User: How can a small protein grip a site that combines a largely hydrophobic helix face with a strand edge whose backbone needs hydrogen-bond partners? The target is a bacterial 4a-hydroxytetrahydrobiopterin dehydratase, and the binder is a 66-residue minibinder.

Target: MVRRSTGERNIEEDKSTLSTAEVDEALASLDGWTRDGLMIQRDFVLANFSQITAFLQHVVGTIAAQNHHPDFSLDTGSRTVAVAVTTHSEGGITQADIDFAKALNAWIP

Starting binder: MSEELEKIFEEALKYIPEEDREEMTKIIYPLVWMIENGDKVEVKFNDLGEEAGEILKEIEEELKKQ

The predicted pose of the binder on its target:
């Protein structure tokens, strides 16, 4: 019994939870996103009220396009939108969470 | 937006100057949409007056009943 690596599994199931190493690798290219327990999270600090409204439109569009839903908070005093995502049905972080974060980072103010 | 949420939102607008109501609508409608679609939403309207913020929290609580 030699050699056979056990790496076959993660090619086939985009819906399964990602390992800690897989999440860390994905987050290395996602500015501002960090792991927080079973979720990934980023704070978006906006320059003014108009940027908050524009970003909200982008968040709604992303939810609708991906059928994926974040935890969302807005504090108008600090102009900060906090977004956290996880895949509740899987009990952890999946590629869907990473894809959501990528779409939010692609927004250009 | 349901009839009940529309009434709550109309009440909130009374506490907002008329010139600011368009911008408040641009924030409130996306927030209500997210809540209606099952998203967890938290908002602090520290700059817009406490009464508007409290009425918006009533919108969130009304949606939880459904």
């Amino acid at each position: 019994m030699v050699r056979r690596s056990t790496g076959e599994r993660n090619i086939e199931e985009d819906k399964s939870t990602l390992s800690t190493a897989e999440v860390d690798e994905a987050l290395a290219s996602l500015d501002g996103w960090t792991r927080d327990g079973l979720m990934i999270q980023r704070d978006f600090v906006l320059a003014n009220f108009s940027q908050i409204t524009a970003f909200l439109q982008h968040v709604v569009g992303t939810i609708a396009a991906q059928n994926h839903h974040p935890d969302f908070s807005l504090d108008t005093g600090s102009r900060t939108v906090a977004v956290a995502v996880t895949t509740h049905s899987e009990g952890g972080i999946t590629q869907a969470d990473i894809d959501f974060a990528k779409a939010l980072n692609a927004w250009i103010p | 937006m349901s009839e009940e949420l529309e009434k709550i939102f109309e009440e909130a607008l009374k506490y907002i100057p008329e010139e600011d109501r368009e911008e408040m609508t641009k924030i409130i409608y996306p927030l209500v949409w997210m809540i209606e679609n099952g998203d967890k939403v938290e908002v602090k309207f520290n700059d817009l007056g406490e009464e508007a913020g409290e009425i918006l929290k009533e919108i969130e609580e009304e949606l939880k009943k459904q």

Advisor: The starting binder lays its second helix across target F49, T53, L56, V60 and I63, and pairs a strand with the backbone of target F72 through T76. All structures and binding effects here are model predictions, so experiments might show something different.

User: What does the binder substitution D39V do?

Advisor: D39, in a loop, touches and hydrogen-bonds to target H69. The substitution is predicted to be beneficial, and this design becomes the running best. Valine gives up the hydrogen bond but stays against H69 and reaches target P70, while binder I27 leaves target T53. A nonpolar side chain probably suits this patch better than a carboxylate, which is costly to remove from water.

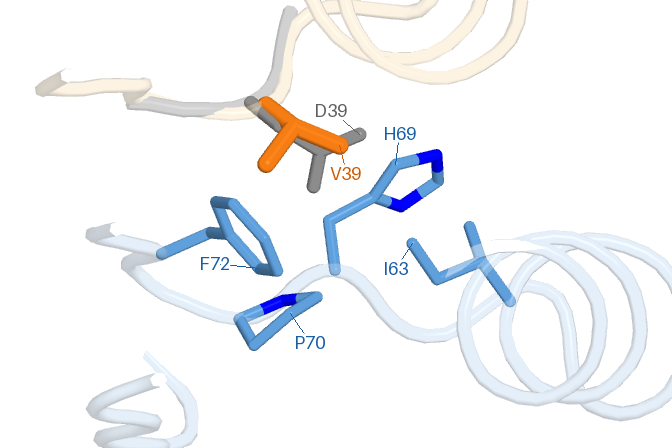
D39V, with the old side chain gray, the new one orange, and target I63, H69, P70 and F72 blue. In every panel, a dashed line is a polar contact in that particular model; only those that persist from model to model count as bonds in the text.

User: What about K40R+V43L+F45W?

Advisor: These residues, in and around the binder's strand, touch target D71, L74 and T76, respectively. The combination is predicted to be neutral and is not kept. Those contacts persist and arginine adds a salt bridge to D71, but binder M34 loses target I63. The effects may be small or may cancel.

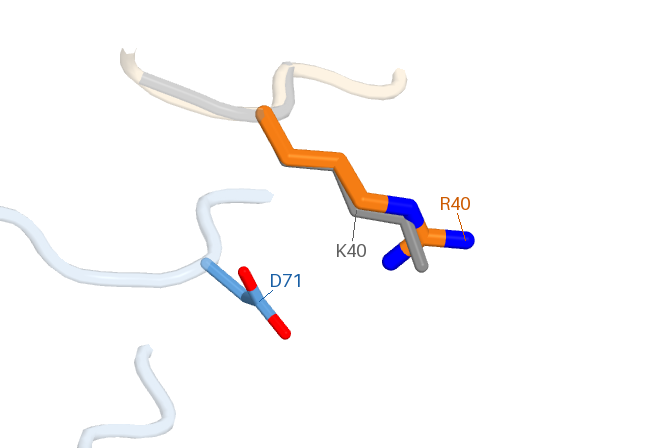
K40R beside target D71.

User: And reversing a charge with K44D?

Advisor: K44, on the strand, lies against target D75 and makes backbone hydrogen bonds with target L74 and T76. This design scores level with the running best, which stays. Aspartate brings a like charge near D75, yet the backbone bonds survive, suggesting that they matter more than the side chain.

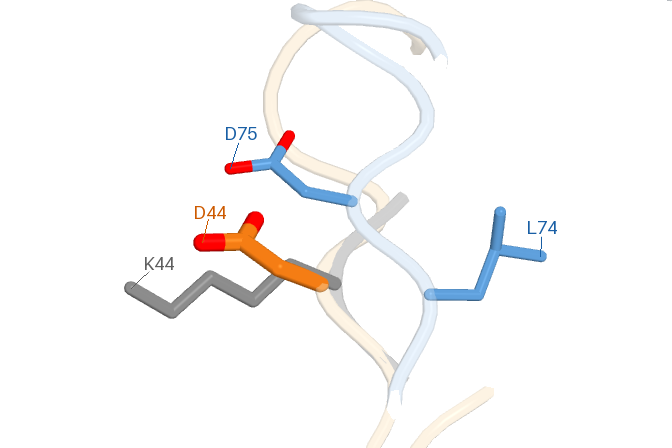
K44D with target L74 and D75.

User: How does E42V+F45W+I55F fare?

Advisor: Strand residue E42 pairs with target F72 and L74 and touches S73. F45 meets target T76, and I55, in the third helix, has no steady target contact. The predicted effect is neutral, so nothing carries forward. Valine loses S73 but keeps the backbone pairing, tryptophan still meets T76, and F55 stays off the interface.

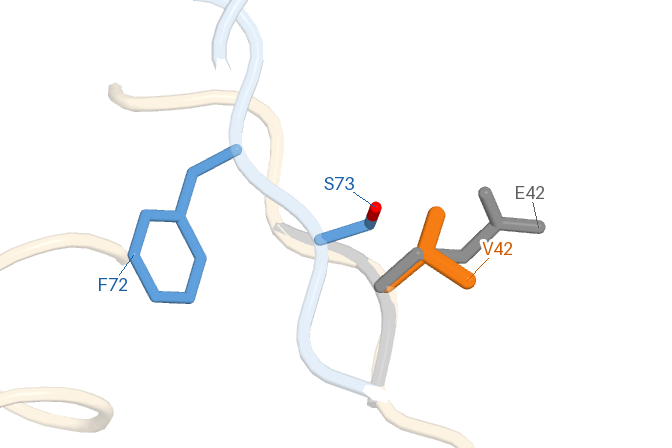
E42V with target F72 and S73.

User: What happens with I8K?

Advisor: I8 sits in the first helix without a consistent target partner. The substitution is predicted to strengthen binding and joins D39V in the running best. Lysine has no partner either, but binder I27 gains target I52 and binder D47 gains target T76, while binder E23 loosens from target F49. The effect seems indirect, and the contacts leave its cause unclear.

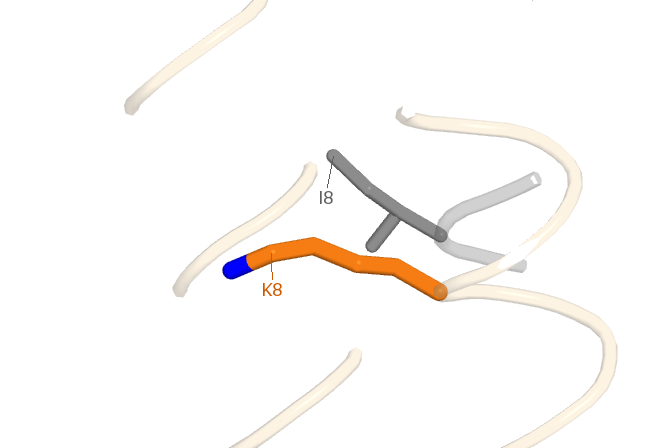
I8K, with the old binder laid onto the new pose and no target residue near enough to draw.

User: What about E23L?

Advisor: E23, in the second helix, now only grazes target F49, S50 and T53. Leucine is predicted to be neutral and is not adopted. It settles against F49 and S50, but binder D47 loses its packing with target T76, possibly offsetting the gain.

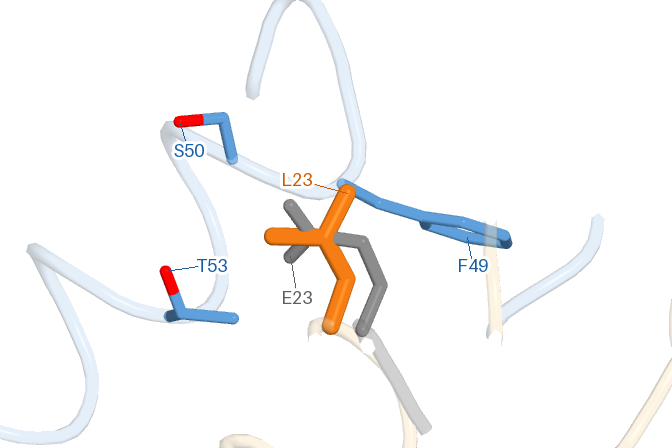
E23L with target F49, S50 and T53.

User: And I27N+K40T+V41W?

Advisor: I27, in the second helix, rests against target F49, I52 and T53. K40 touches target D71 and bonds to the backbone of target F72, which strand residue V41 also contacts. This design scores far below the running best and is dropped. It has no reliable predicted placement, so its contacts cannot be read. A polar residue on the hydrophobic face or crowding by tryptophan could be responsible, but no substitution is isolated.

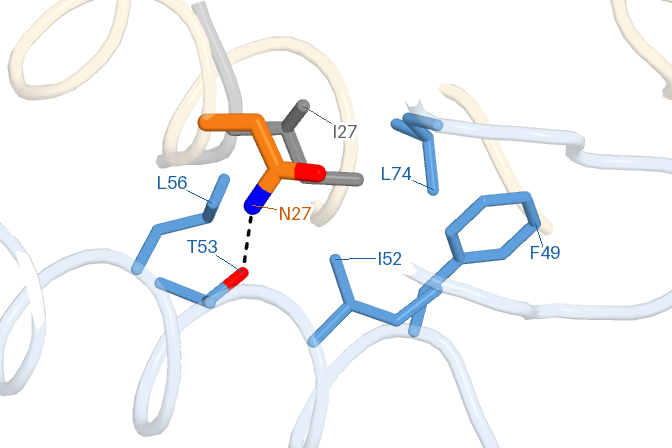
I27N with target F49, I52, T53, L56 and L74.

User: What does V41F+E42V+D47E do?

Advisor: V41 touches target F72, E42 pairs with the target strand, and loop residue D47 meets target T76 and G77. The set is predicted to weaken binding and is left out. F41 and V42 keep their partners, but E47 disengages. Binder K26, I27 and W33 lose contacts, while binder D20 and M24 reach target F49. Since E42V appeared in a neutral design, added bulk at 41 or added length at 47 seems the likelier cause.

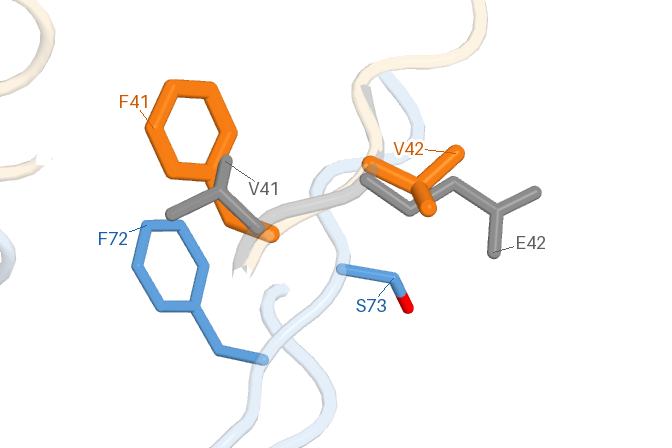
E42V and V41F with target F72 and S73.

User: How about E60L?

Advisor: E60 lies in the third helix, with no lasting target contact. This design scores far above the running best and replaces it. Leucine also stays off the interface, although binder D47 gains target F49. It might stabilize the binder's own fold, but the contacts do not explain so large an effect.

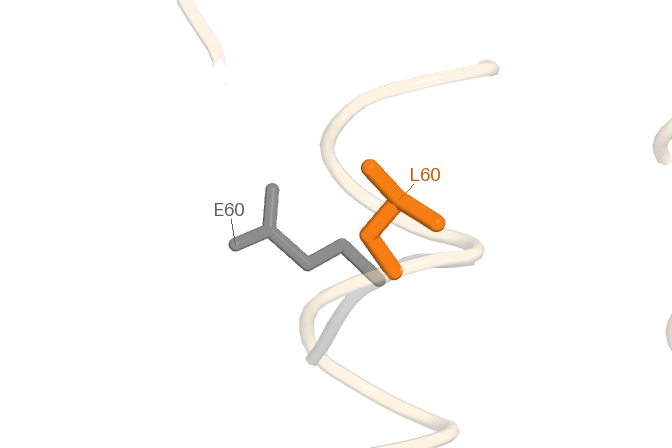
E60L, with no target residue close enough to show.

User: What about K44Y?

Advisor: K44 still lies beside target D75, with backbone bonds to target L74 and T76. The prediction is neutral, and lysine stays. Tyrosine preserves those contacts, though binder N46 loses a hydrogen bond to target G77. Again, this position appears to work through its backbone.

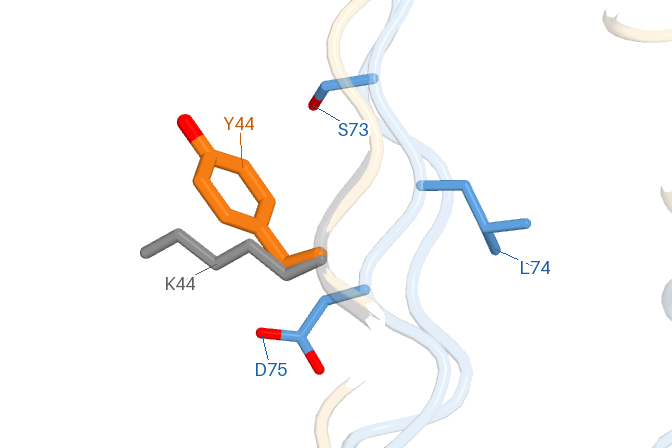
K44Y with target S73, L74 and D75.

User: And E23I+K44D+G53R?

Advisor: In the running best, E23 touches target F49 and hydrogen-bonds to the backbone of S50. K44 pairs with the target strand, and G53, in the third helix, has no steady partner. Together the substitutions are predicted to be beneficial, and all carry forward. Isoleucine covers target F49, S50 and T53, D44 keeps the pairing despite nearby target D75, and R53 remains off the interface. Hydrophobic coverage may help, as may replacing a flexible glycine in a helix. K44D alone was neutral earlier, but credit cannot be assigned here.

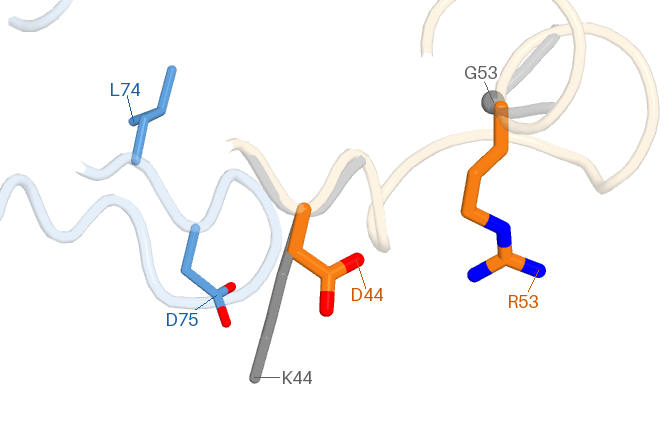
K44D and G53R, shown with target L74 and D75.

User: What does D47N change?

Advisor: D47 touches target F49 and T76 and hydrogen-bonds to the latter. The design scores about the same as the running best, so aspartate remains. Asparagine makes the same contacts, suggesting that the charge is dispensable.

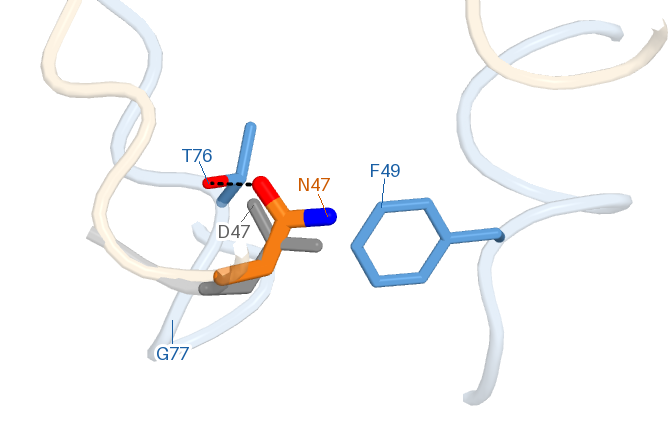
D47N with target F49, T76 and G77.

User: How does M34Q+D44E+N46R compare?

Advisor: M34, in the second helix, nestles among target V60, I63 and F72. D44 pairs with the target strand, and loop residue N46 hydrogen-bonds to target D75, T76 and G77. The combination is predicted to be strongly deleterious and is discarded. Q34 keeps its neighbours and E44 its pairing, while R46 forms a salt bridge with D75 but loses G77. Binder I27, W33 and N37 also lose contacts. Burying a polar amide at 34 or disturbing the loop at 46 could explain the drop.

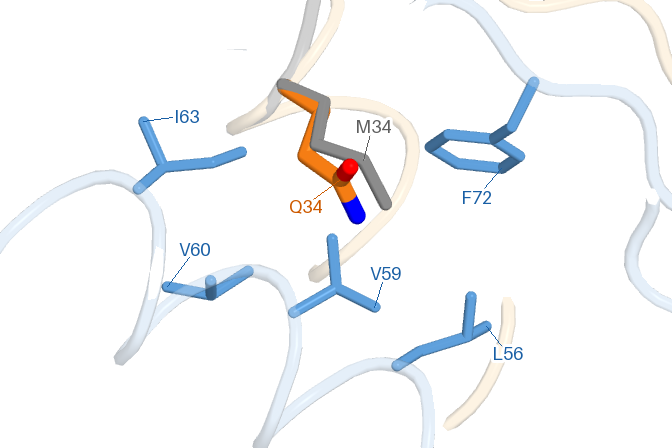
M34Q with target L56, V59, V60, I63 and F72.

User: What about N37H+K40R+E42Y?

Advisor: N37, ending the second helix, has a backbone hydrogen bond with target H69. K40 touches target D71, and both K40 and E42 pair with the target strand. No clear change in binding is predicted, and the running best stands. The backbone bonds persist, arginine forms a salt bridge with D71, and tyrosine touches target S73. These additions may be too exposed to water to contribute much.

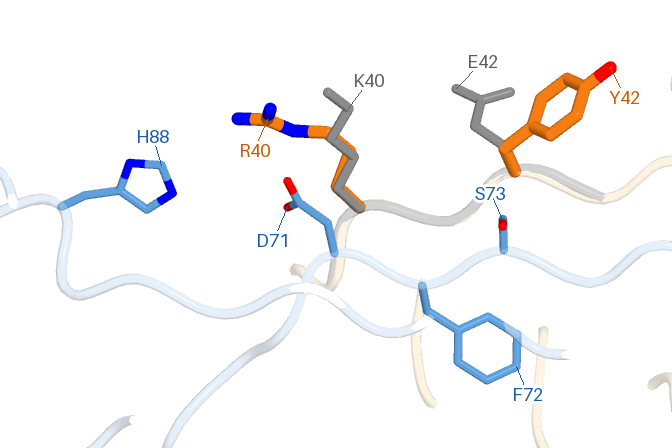
K40R and E42Y with target D71, F72, S73 and H88.

User: And G38Y?

Advisor: G38, in a loop, only brushes target H69. The substitution is predicted to be neutral and is not retained. Tyrosine makes equally little contact, so its ring probably finds no useful surface.

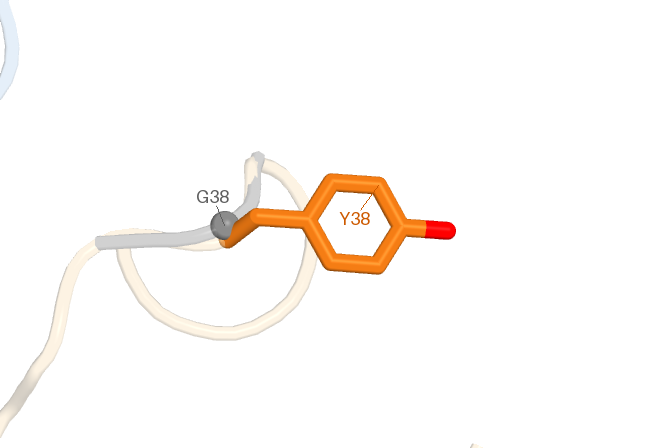
G38Y, with no target residue within drawing range.

User: What happens with I23G+L31G+K40R?

Advisor: On the second helix, I23 covers target F49, S50 and T53, and L31 meets target F72. K40 lies against target D71. This design is predicted to weaken binding greatly and is set aside, with no dependable bound arrangement. K40R appeared in neutral designs, so suspicion falls on the glycines, which remove hydrophobic surface and can destabilize a helix.

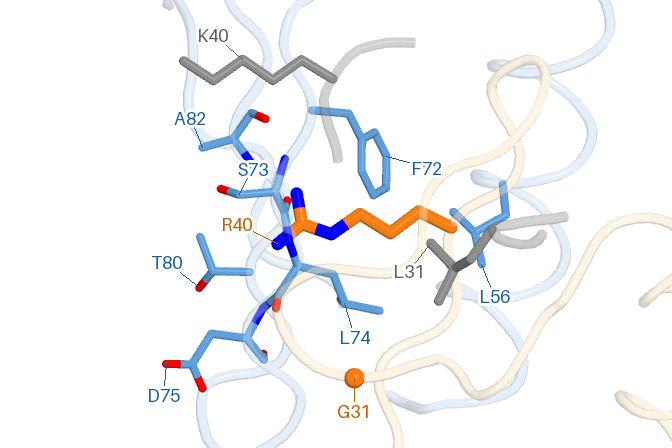
K40R and L31G, with the variant laid onto the earlier design's pose and target residues including L56, F72 and L74.

User: Which design is best overall, and what does this target want?

Advisor: The best carries I8K+E23I+D39V+K44D+G53R+E60L and scores far above the start, with a confidently predicted interface.

Its sequence: MSEELEKKFEEALKYIPEEDREIMTKIIYPLVWMIENGVKVEVDFNDLGEEAREILKEILEELKKQ

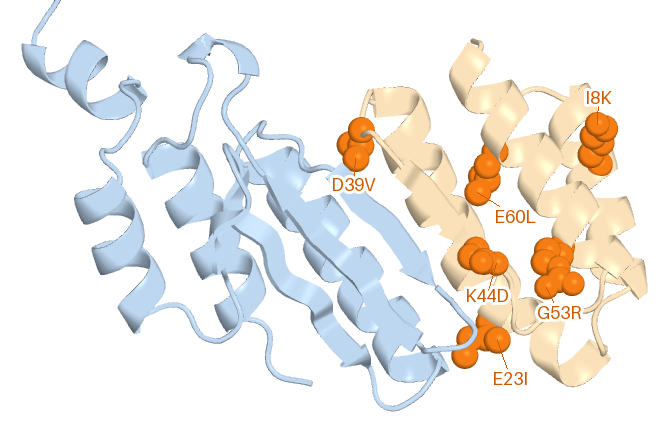
The final complex, with the target pale blue, the binder pale orange, and side chains that differ from the start as orange spheres.

The predictions favor a hydrophobic helix face, with binder I23 and I27 around target F49, P30 against target L56, and L31, W33 and M34 over the patch formed by target V60, I63 and F72. A small nonpolar residue at binder 39 extends that surface to target H69 and P70.

They also favor intact backbone pairing through binder 40, 42 and 44, where side chains can vary, alongside compact V41 and short polar residues at 46 and 47. Positions away from the interface matter too, as binder K8 and L60 show.

Added salt bridges bring no evident predicted gain. The changes to avoid, although each appears only in combination, are polar residues at binder 27 or 34, glycine at 23 or 31, aromatic bulk at 41, and longer side chains at 46 or 47.